Student: How can a small protein hold a surface that mixes exposed backbone, acidic side chains and large aromatic rings? That is the problem at this site on a NUDIX hydrolase from Nocardioides.

The target sequence, possibly one domain of the protein, is: MDFDTRLAAYAVIVDTHDRVLLVLGNEDDLWALPGGGVDLDETAAAGLVRELREETGYDVEPGILLGVDTEVVTGADRLVDRSRPLKHVRVVHEATIVAGKLTHEVDGTTDEARWVPLSQVDTLPRLGHVDTALAWWREYWGA

The starting minibinder, of 65 residues, is: MRLRVVVEMEDGQNLYKILDEDGNVVHKTVQPKDIGDVVRVRYKDMKFKARVVKDGEETILERIN

Predicted structure:
């Protein structure tokens, strides 16, 4: 069966005060990891760096790979081509901030970037990938 | 093992570096690492938490787990 693939890269960034950097989607009002789609002409790491700069104002170095998440969207949820399933592939890295200052994206897909205490993430309306990625991060650090 | 925390100004912004005994940069970030902070460190084959502490005129990481 032929299918479409959408590759995206996201970052988990946790500071020394146990806050994670999240972004608020402007269409769905859901908190998400910073990141987004990887363009055809760039690597996943390069796309991650580009998206972080756009959404948060930070220049980052991608660190360890925390995990890869996949999701299949099939016919009923496809608007254009119901005969072609869509596979979302989400690459999640830990990352560190090496330059820049926190800003929010102007005229983009996110309304806000915010440092959120890890203990308070479960109080926010959020995409499922946030919980998945934080579970990977906690497993890596033994938390 | 002895890991030091140093701060250098780069492009108008403080850059916090963790250095090993040979002066290699183990980690760098613009996020502050102040006395008393707990940081997560990956160095060689080790992962651990450490507290930023003063040792004489140097600032070092003291392993806590």
């Amino acid at each position: 069966m032929d299918f479409d693939t959408r590759l995206a890269a996201y970052a988990v960034i946790v500071d020394t005060h146990d806050r994670v950097l999240l972004v608020l989607g402007n269409e769905d009002d859901l908190w998400a990891l910073p990141g987004g789609g990887v363009d055809l002409d760039e690597t996943a790491a390069a796309g991650l760096v580009r998206e972080l700069r756009e959404e948060t104002g930070y220049d980052v170095e991608p660190g360890i790979l925390l995990g890869v998440d996949t999701e299949v969207v099939t016919g009923a949820d496809r608007l254009v081509d119901r005969s072609r399933p869509l596979k979302h592939v989400r690459v999640v890295h830990e990352a560190t901030i090496v330059a820049g200052k926190l800003t929010h994206e102007v005229d983009g897909t996110t309304d806000e970037a915010r440092w959120v205490p890890l203990s308070q993430v479960d109080t926010l309306p959020r995409l499922g990938h946030v919980d998945t990625a934080l579970a990977w991060w906690r497993e890596y650090w033994g938390a | 093992m002895r890991l030091r925390v140093v701060v250098e100004m780069e492009d108008g912004q403080n850059l916090y570096k963790i250095l090993d005994e040979d002066g290699n940069v183990v980690h760098k970030t613009v996020q502050p690492k102040d006395i008393g902070d707990v940081v997560r460190v990956r160095y060689k084959d080790m992962k651990f938490k450490a507290r930023v502490v003063k040792d004489g005129e140097e600032t070092i990481l003291e392993r806590i787990n």

Tutor: All structures and outcomes here come from a prediction model rather than measurement, so real binding may differ. The binder's third strand and the following loop lie along the target strand around Ile97. Its fourth and fifth strands face a target helix bearing Trp137, Tyr140 and Trp141.

Student: What does His27Asn do to the binder?

Tutor: It is expected to hurt. His27, in the third strand, rests against target Thr96, and the mutant has no reliable bound position. Asparagine may offer less contact surface than the ring.

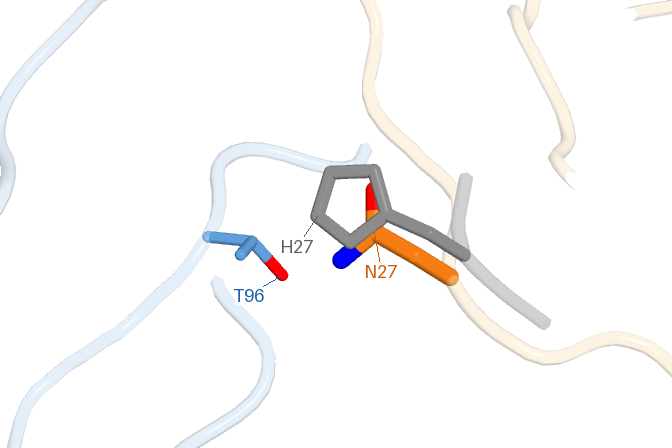
His27Asn beside target Thr96, with the old side chain gray, the new one orange and target residues blue. These views use one predicted model apiece and draw its polar contacts as dashes; the discussion ignores those that don't recur across predictions.

Student: And Lys47Glu, in the fifth strand?

Tutor: This is predicted to weaken binding. Lys47 lies against target Tyr140 and Trp141 and hydrogen-bonds to the Tyr140 backbone. Glutamate reverses the charge and cannot donate that bond, which may explain why docking becomes uncertain.

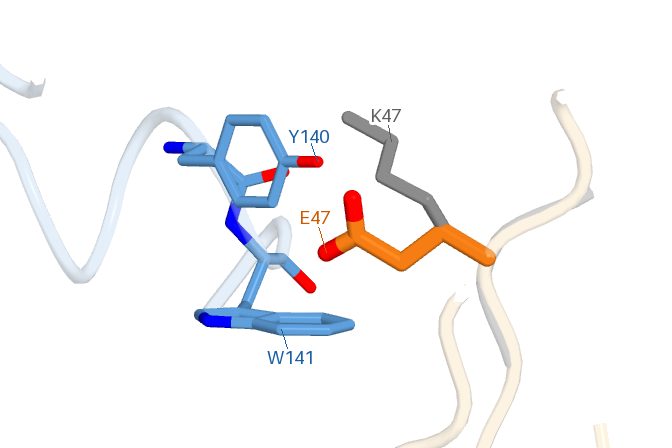
Lys47Glu overlaid on the earlier pose, with target Tyr140 and Trp141.

Student: What about Leu15Arg + Arg40Phe + Lys47Ile?

Tutor: That mutant comes out behind in the prediction, with no dependable placement. Leu15, in the second strand, only grazes target Val98. Arg40, in the fourth, forms a salt bridge with target Asp18 and leans on Trp137 and Trp141. Hydrophobic replacements at 40 and 47 cannot keep the polar bonds, though no single mutation can be blamed.

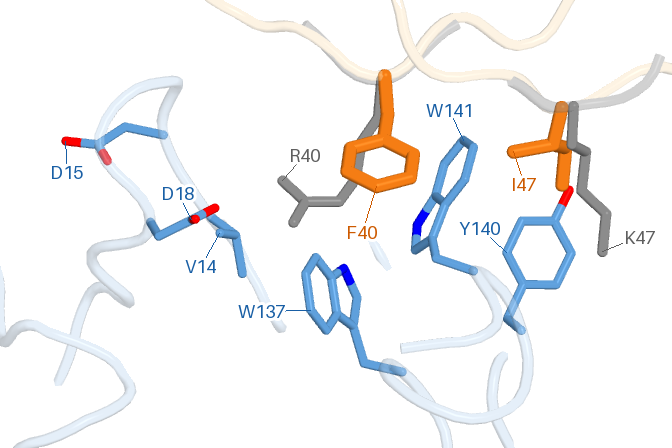
Arg40Phe + Lys47Ile overlaid on the earlier pose, near target Asp18, Trp137, Tyr140 and Trp141.

Student: How does Lys47Ser fare?

Tutor: It is a poorer predicted binder, and its position on the target is unresolved. Serine can donate a hydrogen bond, but is probably too short to reach past the target's rings to the Tyr140 backbone.

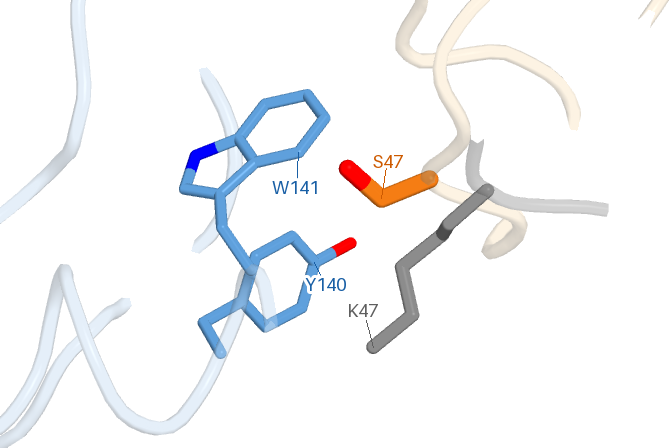
Lys47Ser with target Tyr140 and Trp141.

Student: And Lys28Glu + Lys47Ala?

Tutor: Together they are expected to hurt, leaving no convincing complex. Lys28, in the third strand, pairs with target Glu61 and touches Val98, so glutamate there could be repelled. Alanine also removes the reach of Lys47, and either mutation may contribute.

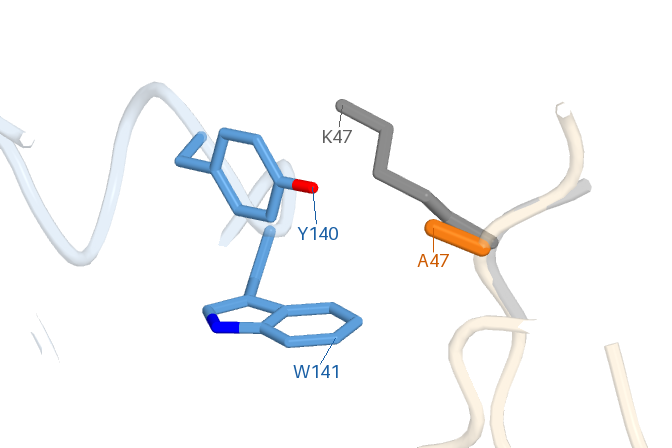
Lys47Ala overlaid on the earlier pose, with target Tyr140 and Trp141.

Student: What happens with Thr29Phe?

Tutor: Binding is predicted to weaken. This third-strand threonine hydrogen-bonds to the backbone of target Ile97. Phenylalanine has no hydroxyl and may crowd the strands, although the mutant's placement is too uncertain to show that.

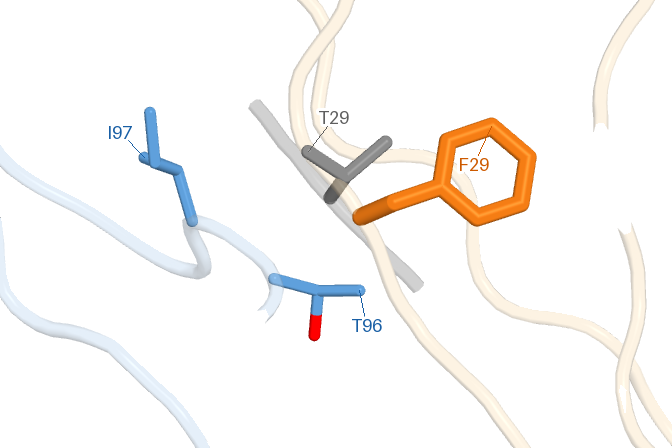
Thr29Phe with target Thr96 and Ile97.

Student: And Arg42Val, in the fourth strand?

Tutor: This comes out ahead in the prediction and replaces the start as the running best. Arg42 touches target Ile64 and hydrogen-bonds to Tyr140, whereas valine sits against Trp141. Binder Asp37 also gains contact with target Thr16. Valine suits strands and offers the ring a nonpolar surface, which may outweigh the lost bond.

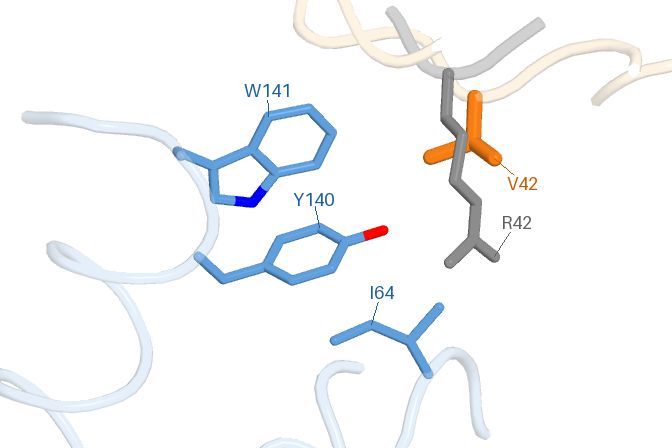
Arg42Val with target Ile64, Tyr140 and Trp141.

Student: On that background, what does Lys47Phe do?

Tutor: It is predicted to weaken binding greatly. Phenylalanine still lies against target Tyr140 and Trp141, but the backbone hydrogen bond is gone. Along with the glutamate and serine mutants, this suggests that the position needs both length and a donor at the tip.

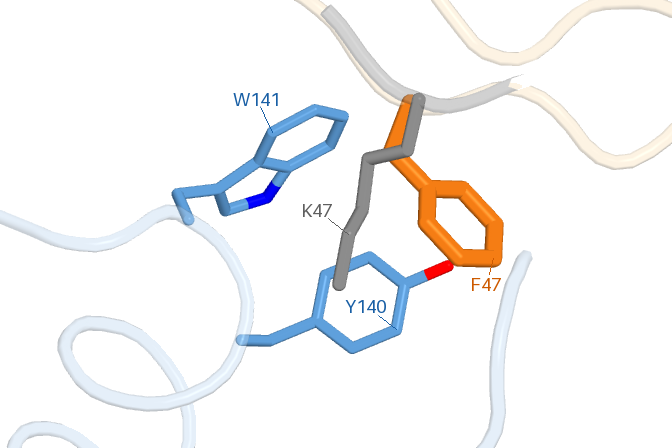
Lys47Phe with target Tyr140 and Trp141.

Student: How about Arg40Gln?

Tutor: The mutant falls far behind in the prediction and has no settled binding mode. Glutamine is polar but shorter and neutral, so it cannot replace the salt bridge to target Asp18 and may cover less of the tryptophans.

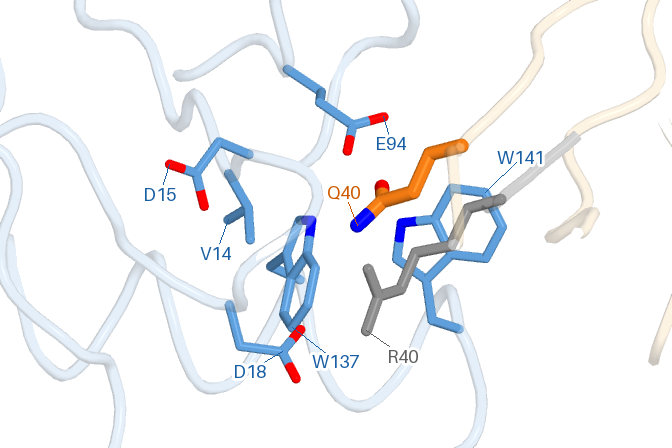
Arg40Gln near target Asp18, Glu94, Trp137 and Trp141.

Student: And Arg40Val?

Tutor: It is expected to hurt badly, again without a trustworthy placement. Valine has no charge for target Asp18 and little reach toward Trp137 and Trp141. A substitution favored at position 42 need not suit a neighbor on the same strand.

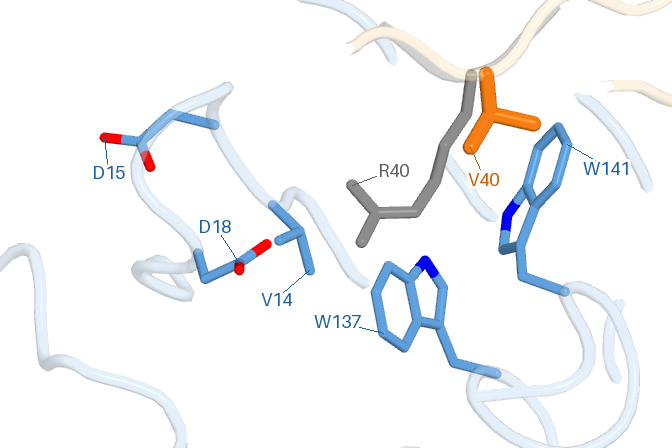
Arg40Val overlaid on the earlier pose, near target Asp18, Trp137 and Trp141.

Student: What of Gln13Met, in the second strand?

Tutor: That is a much poorer predicted binder. Gln13 hydrogen-bonds to the backbone of Gly100 in a target loop, and the mutant cannot be placed reliably. Methionine is similar in size but lacks the amide, so the bond is probably what matters.

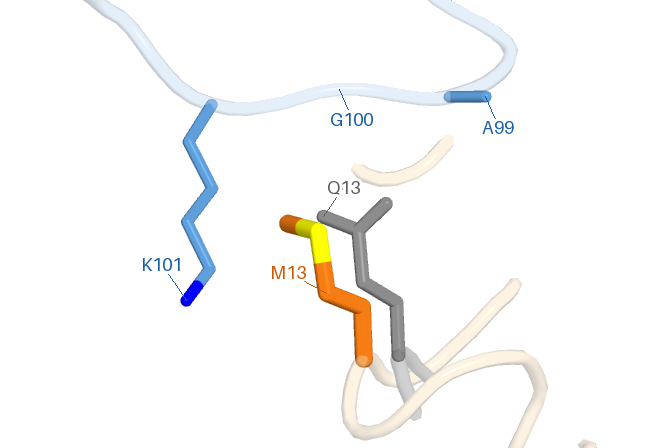
Gln13Met with target Ala99, Gly100 and Lys101.

Student: What does Glu10Lys + Val26Ile + Val42Arg give?

Tutor: The combination is predicted to strengthen binding and becomes the running best. The restored Arg42 trades valine's contact with target Trp141 for contacts with Ile64 and Tyr140, including a hydrogen bond to the latter. Binder positions 10 and 26, in the first and third strands, make no lasting target contact before or after. Yet they are now the only differences from the start, so the pair appears useful for reasons the contacts don't explain.

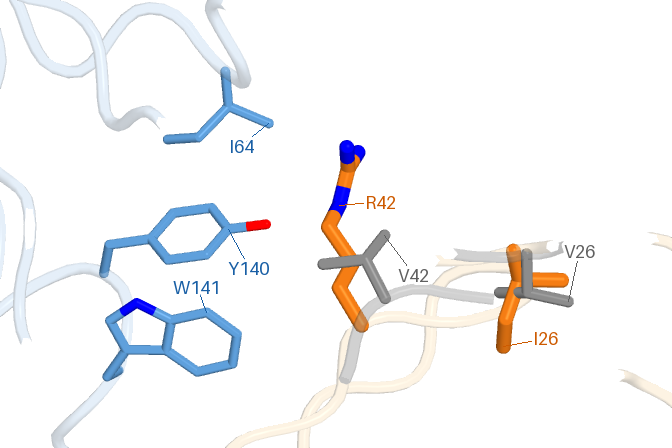
Val42Arg + Val26Ile with target Ile64, Tyr140 and Trp141.

Student: And Val30Ile, in the loop after the third strand?

Tutor: Predicted binding is about unchanged, so valine stays. Both residues form a backbone-to-backbone hydrogen bond with target Ile97 and nestle against Ile97, Val98 and Ala99. Binder Arg42 gains contact with target Trp141, without evident benefit.

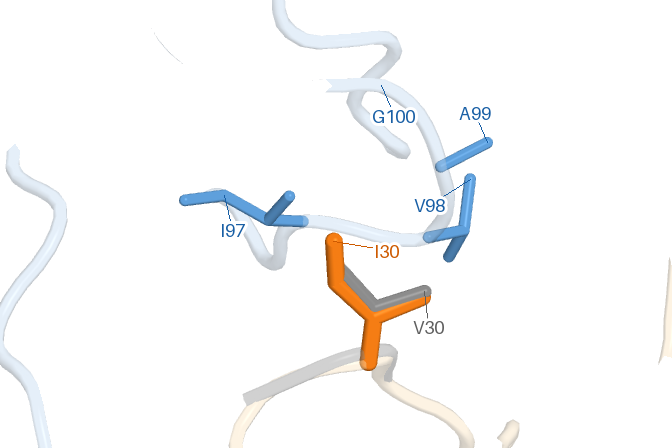
Val30Ile with target Ile97, Val98, Ala99 and Gly100.

Student: How does Gln13Met + Arg40Leu do?

Tutor: It comes out far behind in the prediction, with no clear docking. Gone are the amide that bonds to target Gly100 and the charge that pairs with Asp18. This fits the single mutants at both positions, but doesn't separate their shares.

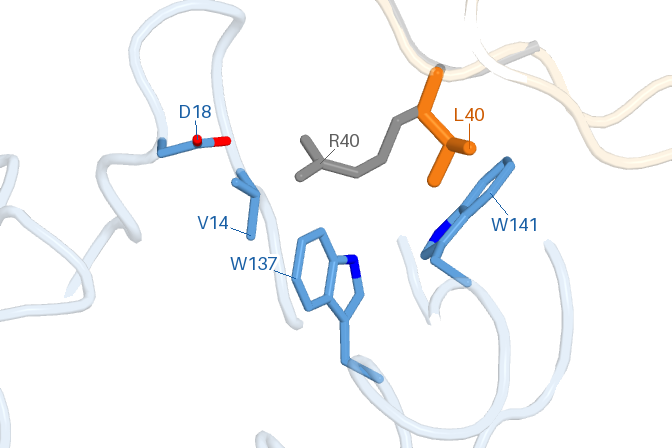
Arg40Leu overlaid on the earlier pose, with target Val14, Asp18, Trp137 and Trp141.

Student: And Lys28Ala + Thr29Ser + Gln31Asn?

Tutor: These are expected to hurt. Ala28 loses the salt bridge to target Glu61 and only skims Val98. In the binder loop, Gln31 rests on target Ile97 and Trp115, which the shorter asparagine hardly reaches. Ser29 keeps the bond to the Ile97 backbone, so the other two are likelier causes. New contacts, binder Leu15 against target Val98 and a hydrogen bond from the binder's Pro32 backbone to target Thr16, apparently don't compensate.

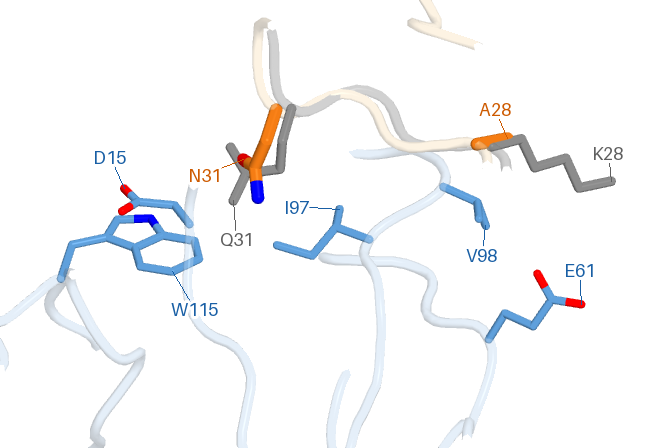
Lys28Ala + Gln31Asn near target Glu61, Ile97, Val98 and Trp115.

Student: What about His27Asn + Lys33Tyr?

Tutor: This is a better predicted binder, and both mutations join the running best. Asn27 keeps only a faint contact with target Thr96. At binder loop position 33, lysine scarcely meets target Thr16, while tyrosine settles against it. Since His27Asn alone is expected to hurt the starting design, the tyrosine ring plausibly supplies the gain, but no mutant isolates it.

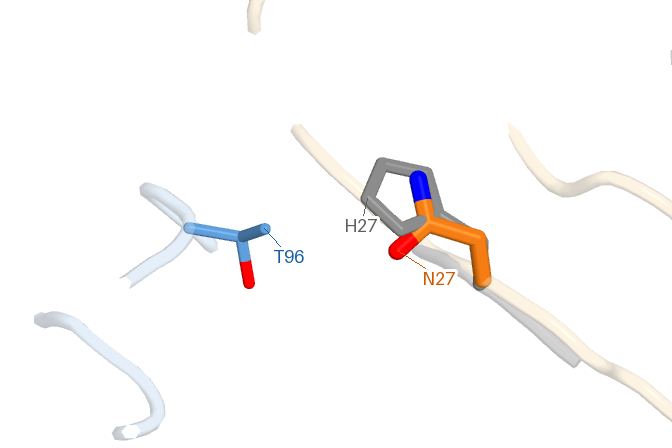
His27Asn with target Thr96.

Student: And Arg40Lys + Lys47Ser?

Tutor: The pair is predicted to weaken binding sharply. Lys40 retains the salt bridge to target Asp18 and contact with both tryptophans. Ser47 still touches target Trp141 but loses Tyr140, hydrogen bond included, and binder Arg42 loses a salt bridge to target Glu94. Serine is the likelier cause, given its effect alone, but that doesn't establish lysine as a substitute for Arg40.

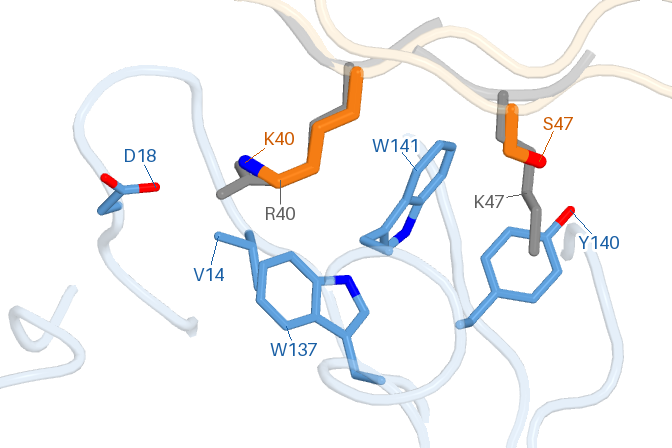
Arg40Lys + Lys47Ser near target Asp18, Trp137, Tyr140 and Trp141.

Student: Which design is best overall?

Tutor: The one carrying Glu10Lys + Val26Ile + His27Asn + Lys33Tyr. It is a far better predicted binder than the start, with a confidently modelled interface.

Its sequence is: MRLRVVVEMKDGQNLYKILDEDGNVINKTVQPYDIGDVVRVRYKDMKFKARVVKDGEETILERIN

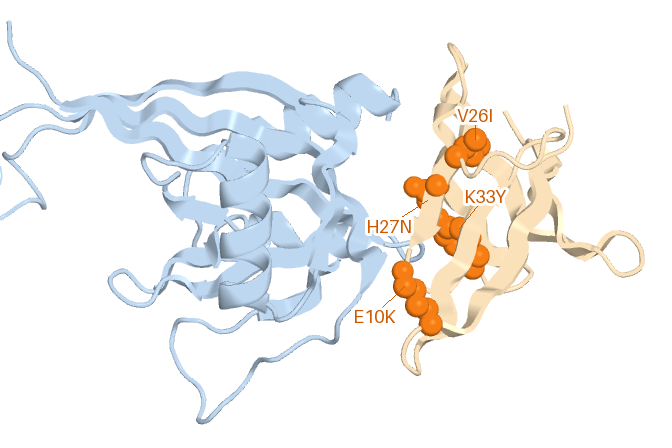
The whole final complex, with the target pale blue, the binder pale orange and side chains that differ from the start as orange spheres.

Student: So what does this target want from a binder?

Tutor: At the target's aromatic helix, the predictions favor long, positively charged side chains that lie against the rings while their tips make polar bonds. Binder Arg40 reaches target Asp18, and Lys47 reaches the Tyr140 backbone. Position 42 is more tolerant: arginine bonds to target Glu94 and Tyr140 in the best design, but valine is favored on the starting background.

Along the target strand and its adjoining loop, they favor hydrogen bonds to the backbone, from the binder's Gln13 amide, Thr29 hydroxyl and main chain at 30, where valine or isoleucine fits. Around these, binder Lys28 pairs with target Glu61, Gln31 covers target Ile97 and Trp115, and Tyr33 and Asp37 meet target Thr16. Binder Lys10 and Ile26 seem worth keeping together, though their role is unexplained.

The predictions argue against uncharged replacements at 40 or 47, an acid at 47, losing the amide at 13, a bulky ring at 29 and, less certainly, shortening 28 and 31. Even beside the target's aromatic rings, they favor keeping the polar bonds at 40 and 47 over adding hydrophobic surface.